Scientist: How can a nanobody cover the exposed hydrophobic side chains on General stress protein 26, from Bacillaceae, while accommodating the charged residues around them?

The target is: MMSTDLKSKITAMFSDHHIGTLATIRRDRPYSRFMLFFHEELTLFCATNEHTHKIEDIKTNPHVHILLGMEGGSWSSPYVEIEAEASFENNNDYKQKFWNEKLSEWIKSPDDPNYLLLKLTPTTIRYFEKAGAAAEVWEG

The starting nanobody is: EVQLVESGGGLVQPGRSLTLSCAASGFTISGYYLGWYRQAPGKQRELVAAIIGGYTHYADSVKGRFTISRDNAKNSIYLQMNSLRPEDTALYYCAAFDYDRETQYWGQGTQVTVSS

This is the structural model for those sequences.
Amino acid sequence: MMSTDLKSKITAMFSDHHIGTLATIRRDRPYSRFMLFFHEELTLFCATNEHTHKIEDIKTNPHVHILLGMEGGSWSSPYVEIEAEASFENNNDYKQKFWNEKLSEWIKSPDDPNYLLLKLTPTTIRYFEKAGAAAEVWEG
Amino acid sequence: EVQLVESGGGLVQPGRSLTLSCAASGFTISGYYLGWYRQAPGKQRELVAAIIGGYTHYADSVKGRFTISRDNAKNSIYLQMNSLRPEDTALYYCAAFDYDRETQYWGQGTQVTVSS
């Protein structure tokens, strides 16, 4: 299996699944929550509010984990596990790119002063065709 | 007090449709991850459909047949279930998860039984 094929499978997962979980570390313990994920190539982005616990977690420890595809409990559906480094994307072009009207209930516009864009740079992506399958691994 | 109350379940024949409703009180559903889950006897609870903002996700087994929606003015979540099958038989729960605050609320469930 060529690495180009694996990248295509991962990109399809990112395009098909916007809702996933983000795990952060807080005082040496994991915490997770549902987030909306967007992507450019294999880099993931989350639009969020700067006044949340996850932002403090990331400032202290940028190592995060993301799970996409397992929502719904289907053991036969593909999913990905992502080890990533979180950082804050301050580029207004990127904030404009990843804002849209579907987010307006909690981020009123791309200029909302509380709008913070997280950049999630994968270091390892493990693709699973289904629960129990061997991982196909991409390394950054 | 926070409550989610499901309604609209019942006994239906295969191939028929059913609409589930979930009324929320004690909080505003705007900004929450909202979902419908189901649990058949002896099985683990599984996600059926989810909505956050304008984004939706469906379990593969229901994609194309079920539609999740919400009405913020009525503070309510809906699940339109078309082309029902016996394997859709389950107790259906609505749930709300705080996108940023890590809070979760669950309803008590409404039974859907699909049988000839």

Colleague: The structures and binding outcomes here are all computer predictions, with nothing measured. Numbering runs sequentially along each chain rather than by an antibody scheme.

Scientist: In the binder's CDR3, E102 forms salt bridges with target R26 and R33. What does E102->F do?

Colleague: It ranks worse. The mutant has no reliable pose, but a neutral ring presumably leaves both arginines without their acidic partner.

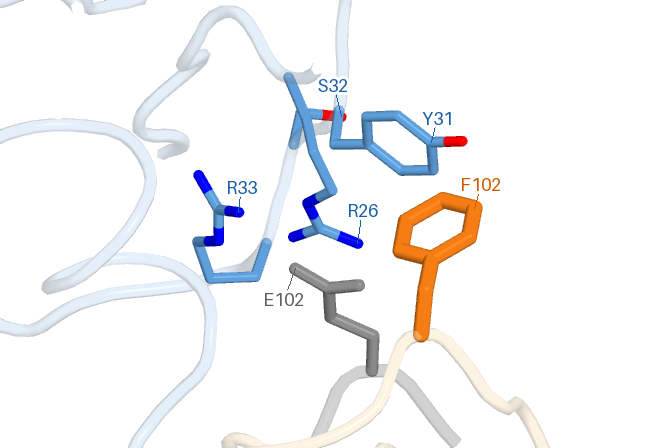
E102->F overlaid on the earlier pose, with the old side chain gray, the new one orange and target residues, including R26 and R33, blue. Only one of the repeated predictions is pictured each time, with dashes for its possible hydrogen bonds; only those that persist from model to model count as bonds in the text.

Scientist: CDR2's I52 rests against target I19, L36 and W106. What about I52->L?

Colleague: That comes out far ahead in the prediction and becomes the working design. Leucine keeps those contacts and adds target F34 and M35. Branching farther from the backbone probably fits this hydrophobic patch better.

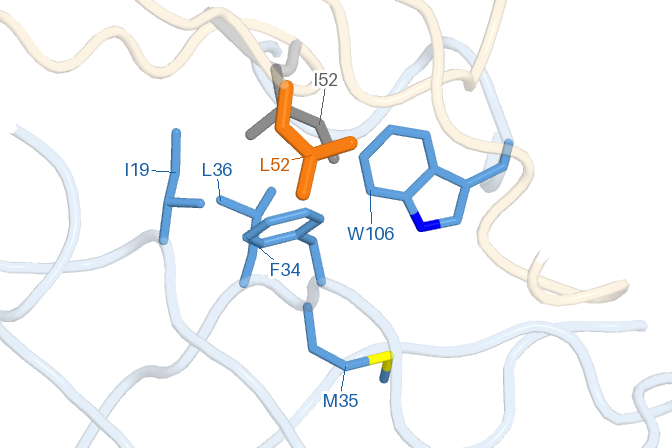
I52->L among target I19, F34, M35, L36 and W106.

Scientist: In CDR1, G31's backbone hydrogen-bonds to target E105, and Y33 lies against target I19 and F34. CDR3's Y99 grazes several target residues, including K54. Suppose we combine G31->Y, Y33->L and Y99->F?

Colleague: The mutant ranks far worse. Leucine keeps both contacts and phenylalanine meets target R33 and W106, but binder position 31 trades its hydrogen bond for contact with target W106. That loss may matter, though no mutation is isolated.

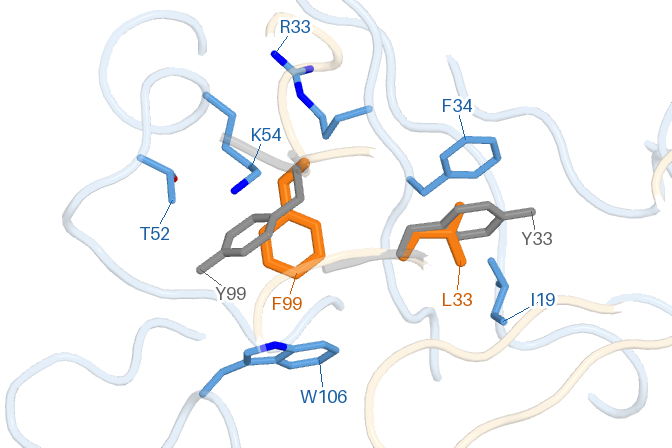
Y99->F and Y33->L near target I19, R33, F34 and W106.

Scientist: In CDR2, G53 skims target K102, E105 and W106, while Y55 contacts target H18, I19, L36, F38 and K102 and hydrogen-bonds to N100. How do G53->A, Y55->F and Y99->D fare?

Colleague: They are computed to be strongly unfavorable. Aspartate pairs with target K54 and phenylalanine preserves the packing, but the bond to target N100 disappears, as does binder G31's backbone bond. Those losses plausibly contribute.

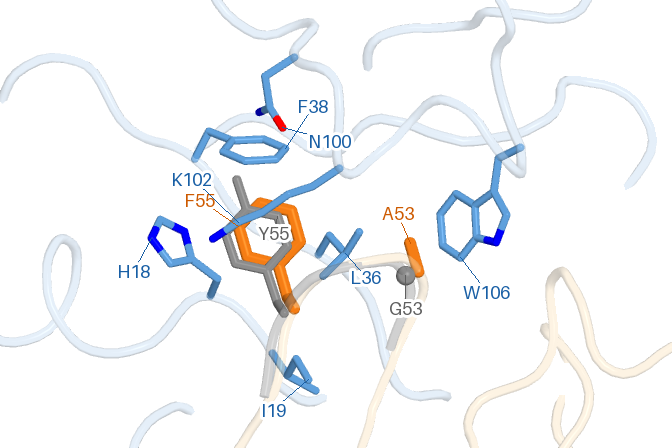
Y55->F and G53->A near target F38, N100, K102 and W106.

Scientist: And Y33->W, L52->H and G53->D, which face target I19, F34 and W106 between them?

Colleague: That mutant falls far behind in the prediction, with no dependable pose. Polar groups may suit this hydrophobic patch poorly, or tryptophan may crowd it.

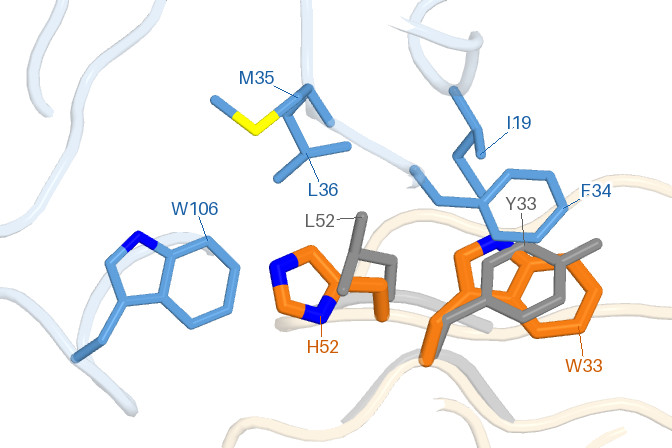
L52->H and Y33->W overlaid on the earlier pose, near target I19, F34 and W106.

Scientist: CDR1's S30 brushes target E105, and CDR2's H57 hydrogen-bonds to target E71's backbone. What of S30->K and H57->R, together with Y99->D?

Colleague: They rank better, and all three enter the working design. Lysine lies against target E105, while arginine and aspartate form salt bridges with target E71 and K54, respectively. Complementary charges probably help, though the credit can't be divided.

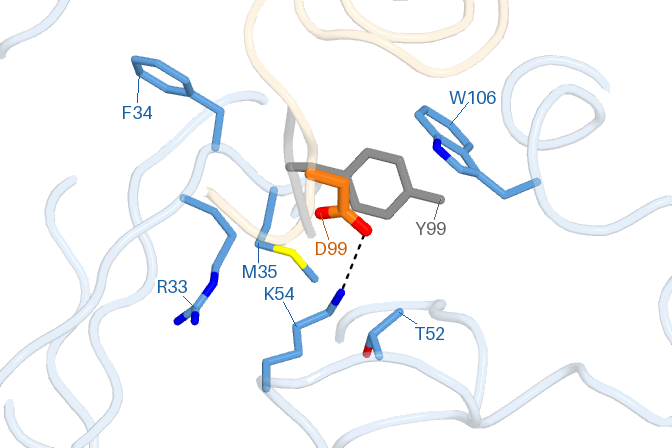
Y99->D near target R33, T52 and K54.

Scientist: Binder R57 now touches target I19 as well as E71. What if R57->E reverses its charge?

Colleague: The ranking hardly moves, and arginine stays. Glutamate still touches target I19 and hydrogen-bonds to target H17, perhaps offsetting the lost salt bridge.

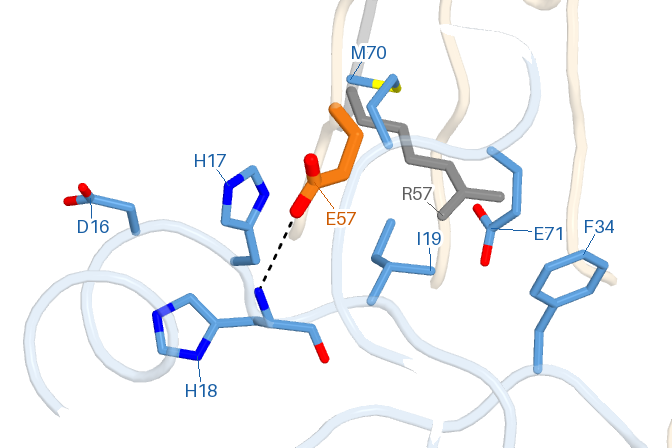
R57->E near target H17, I19 and E71.

Scientist: How about G53->A alone, where glycine only skims target W106 and its neighbors?

Colleague: It is computed to be unfavorable. Alanine gains contact with target L103 and W106, so the contacts don't explain it. Perhaps the loop needs glycine's flexibility.

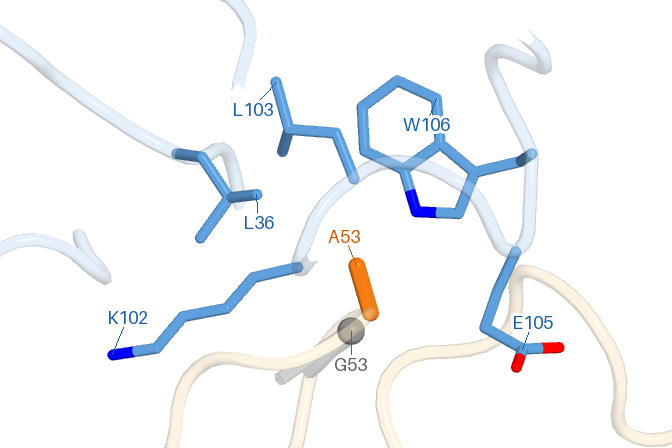
G53->A beside target L103 and W106.

Scientist: Binder G54 shares a backbone-to-backbone hydrogen bond with target K102. What happens with G54->R?

Colleague: It ranks far worse. Arginine finds no lasting partner, the bond is gone, and binder Y55 loses target N100 and K102. Glycine probably allows a loop shape that positions its neighbor.

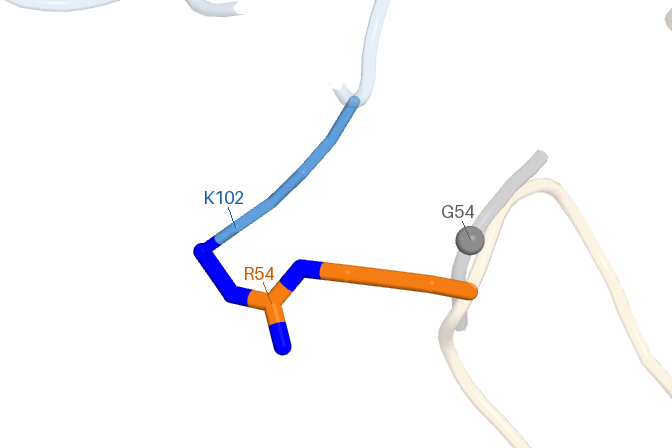
G54->R beside target K102.

Scientist: CDR3's D100 touches target T52 and hydrogen-bonds to the target backbone at H53 and K54. Binder G31 now bonds to target E105 and W106, and binder Y33 still covers target I19 and F34. What about G31->L, Y33->M and D100->Y?

Colleague: They come out behind in the prediction. Leucine loses the backbone bonds, methionine keeps only target F34, and tyrosine shifts to target H51. Any of these could be responsible.

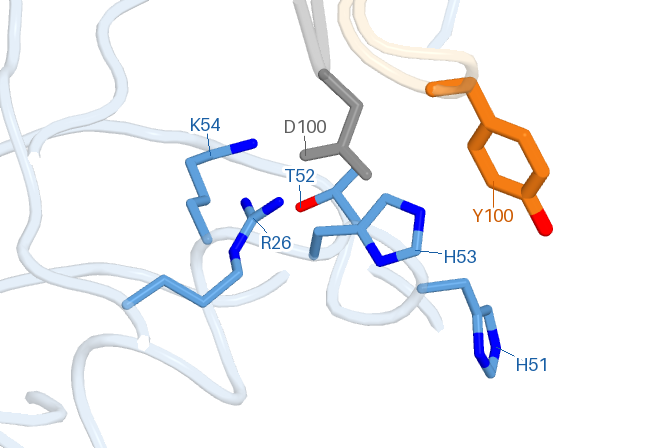
D100->Y near target H51, T52, H53 and K54.

Scientist: And Y55->R, replacing the ring that lies on target L36 and F38 and bonds to N100?

Colleague: The mutation is computed to be highly unfavorable, and the binder can't be placed reliably. A flexible, charged chain is probably a poor substitute on that largely hydrophobic surface.

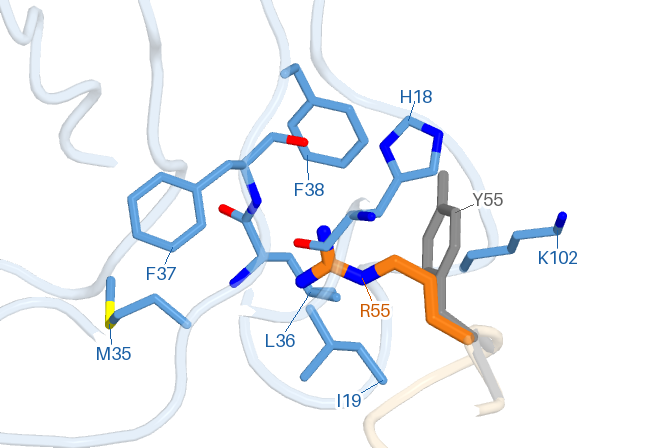
Y55->R overlaid on the earlier pose, near target H18, L36, F38 and K102.

Scientist: CDR3's Q104 has no consistent contact with the target. What does Q104->M do?

Colleague: It comes out ahead in the prediction and joins the working design. Methionine reaches target F34, and binder F97 gains contact with target R33. The nonpolar chain likely extends the hydrophobic interface.

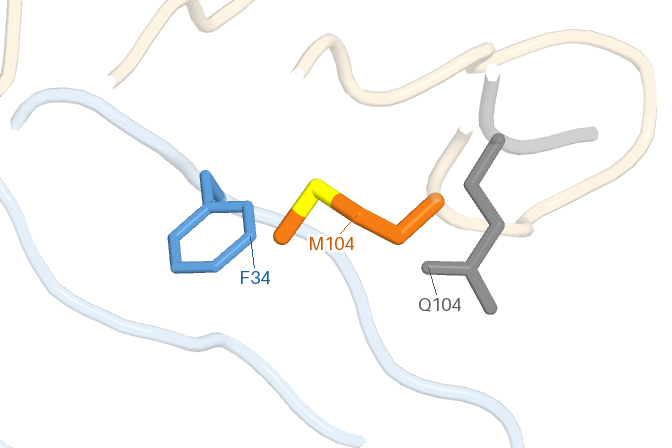
Q104->M beside target F34.

Scientist: CDR2's A59 also lacks a stable partner. How does A59->K fare?

Colleague: It ranks about level, so alanine stays. Lysine finds no partner either, which suggests the position lies outside the interface.

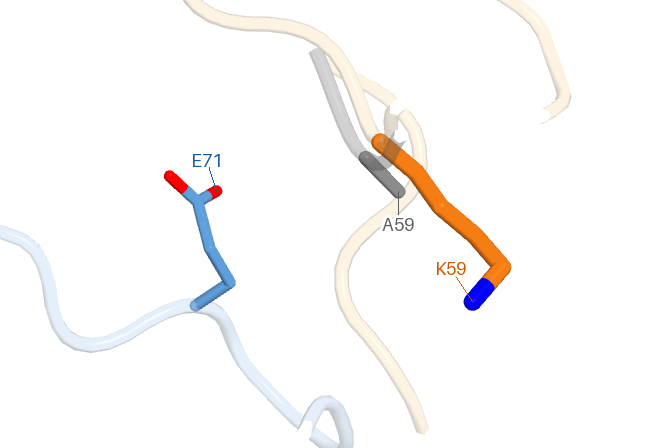
A59->K with target E71.

Scientist: Binder K30 touches target E105, binder Y33 meets target I19 and F34, and CDR2's T56 grazes target I19. What of K30->H, Y33->F and T56->L?

Colleague: The mutant ranks worse. Histidine adds a hydrogen bond to target E105 and the other two keep their partners, so the contacts offer no clear reason.

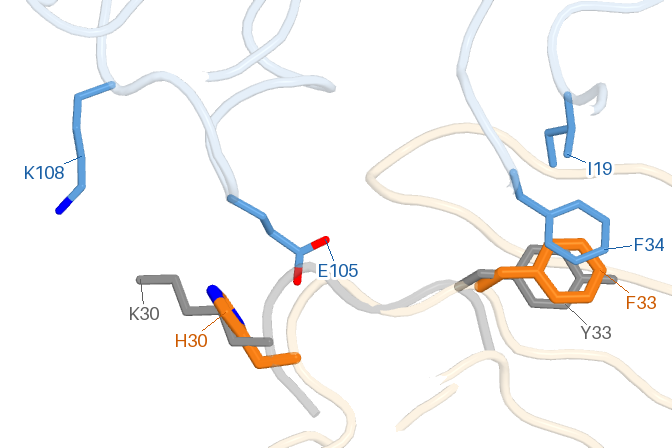
Y33->F and K30->H near target I19, F34 and E105.

Scientist: In CDR2, G54 bonds to target K102, R57 now bonds to target I19's backbone, and Y58 makes no lasting contact. Suppose we combine G54->A, R57->Y and Y58->F?

Colleague: The prediction puts that far behind, without a trustworthy pose. Losing glycine is a plausible cause, given G54->R, but the other mutations may contribute.

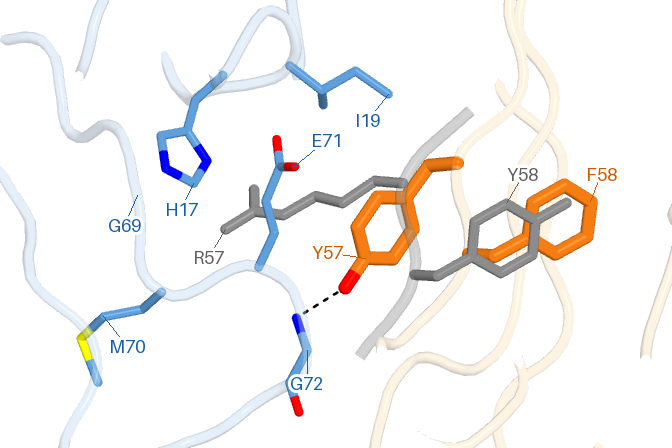
R57->Y and Y58->F near target H17, I19 and E71.

Scientist: Binder L52 and Y55 both cover target I19 and L36, while binder D99 now just brushes target R33. How about L52->F, Y55->W and D99->Q?

Colleague: They rank far worse. Both larger rings keep their packing partners and glutamine meets target R33, but the hydrogen bond to target N100 is lost. That loss or crowding could explain it.

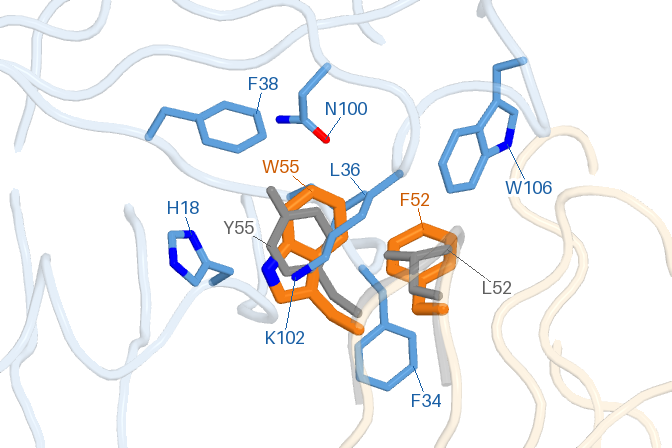
Y55->W and L52->F among target F34, L36, F38, N100 and W106.

Scientist: Binder D100 now only grazes target H53. What does D100->T do?

Colleague: It is computed to be roughly neutral, and aspartate stays. Threonine makes the same glancing contact, so the charge seems dispensable.

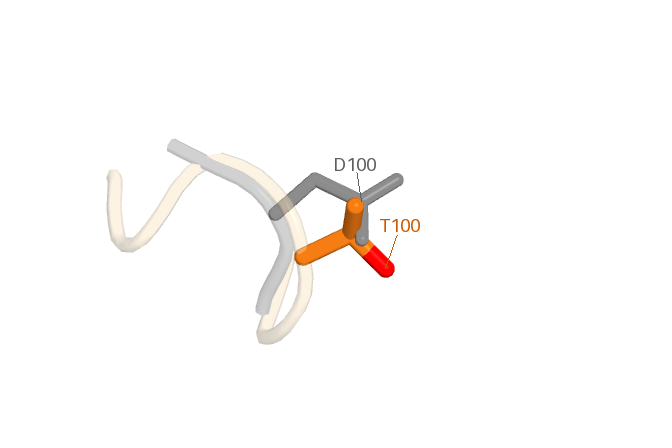
D100->T, with no target residue close enough to be drawn.

Scientist: Which design ranks best overall?

Colleague: The one carrying S30->K, I52->L, H57->R, Y99->D and Q104->M. It ranks far better than the start, with a confidently predicted interface.

Its sequence is: EVQLVESGGGLVQPGRSLTLSCAASGFTIKGYYLGWYRQAPGKQRELVAAILGGYTRYADSVKGRFTISRDNAKNSIYLQMNSLRPEDTALYYCAAFDDDRETMYWGQGTQVTVSS

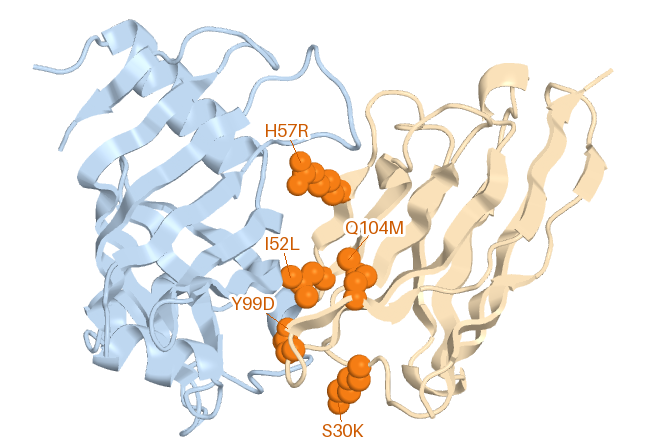
The final complex, with the target pale blue, the binder pale orange and side chains that differ from the start as orange spheres.

Scientist: So what does this target want from a binder?

Colleague: The predictions favor well-fitted hydrophobic cover over target I19, F34, M35, L36 and W106. The binder supplies it with leucine at 52, supported by Y33, F97 and methionine at 104. Tyrosine at binder position 55 offers both a ring for packing and a hydrogen bond to target N100.

Around that core, they favor binder glycines at 53 and 54, and probably 31, and an acid at binder position 102 facing target R26 and R33. Binder K30, R57 and D99 help as a group, though their salt bridges don't persist in the final model, and binder positions 57, 59 and 100 each tolerate a change of charge.

The predictions argue against adding side chains at those CDR2 glycines, replacing binder Y55 with a charged residue, or swapping binder E102 for a nonpolar ring. Polar or bulkier residues at binder position 52 also look risky, although that evidence comes only from combined mutations.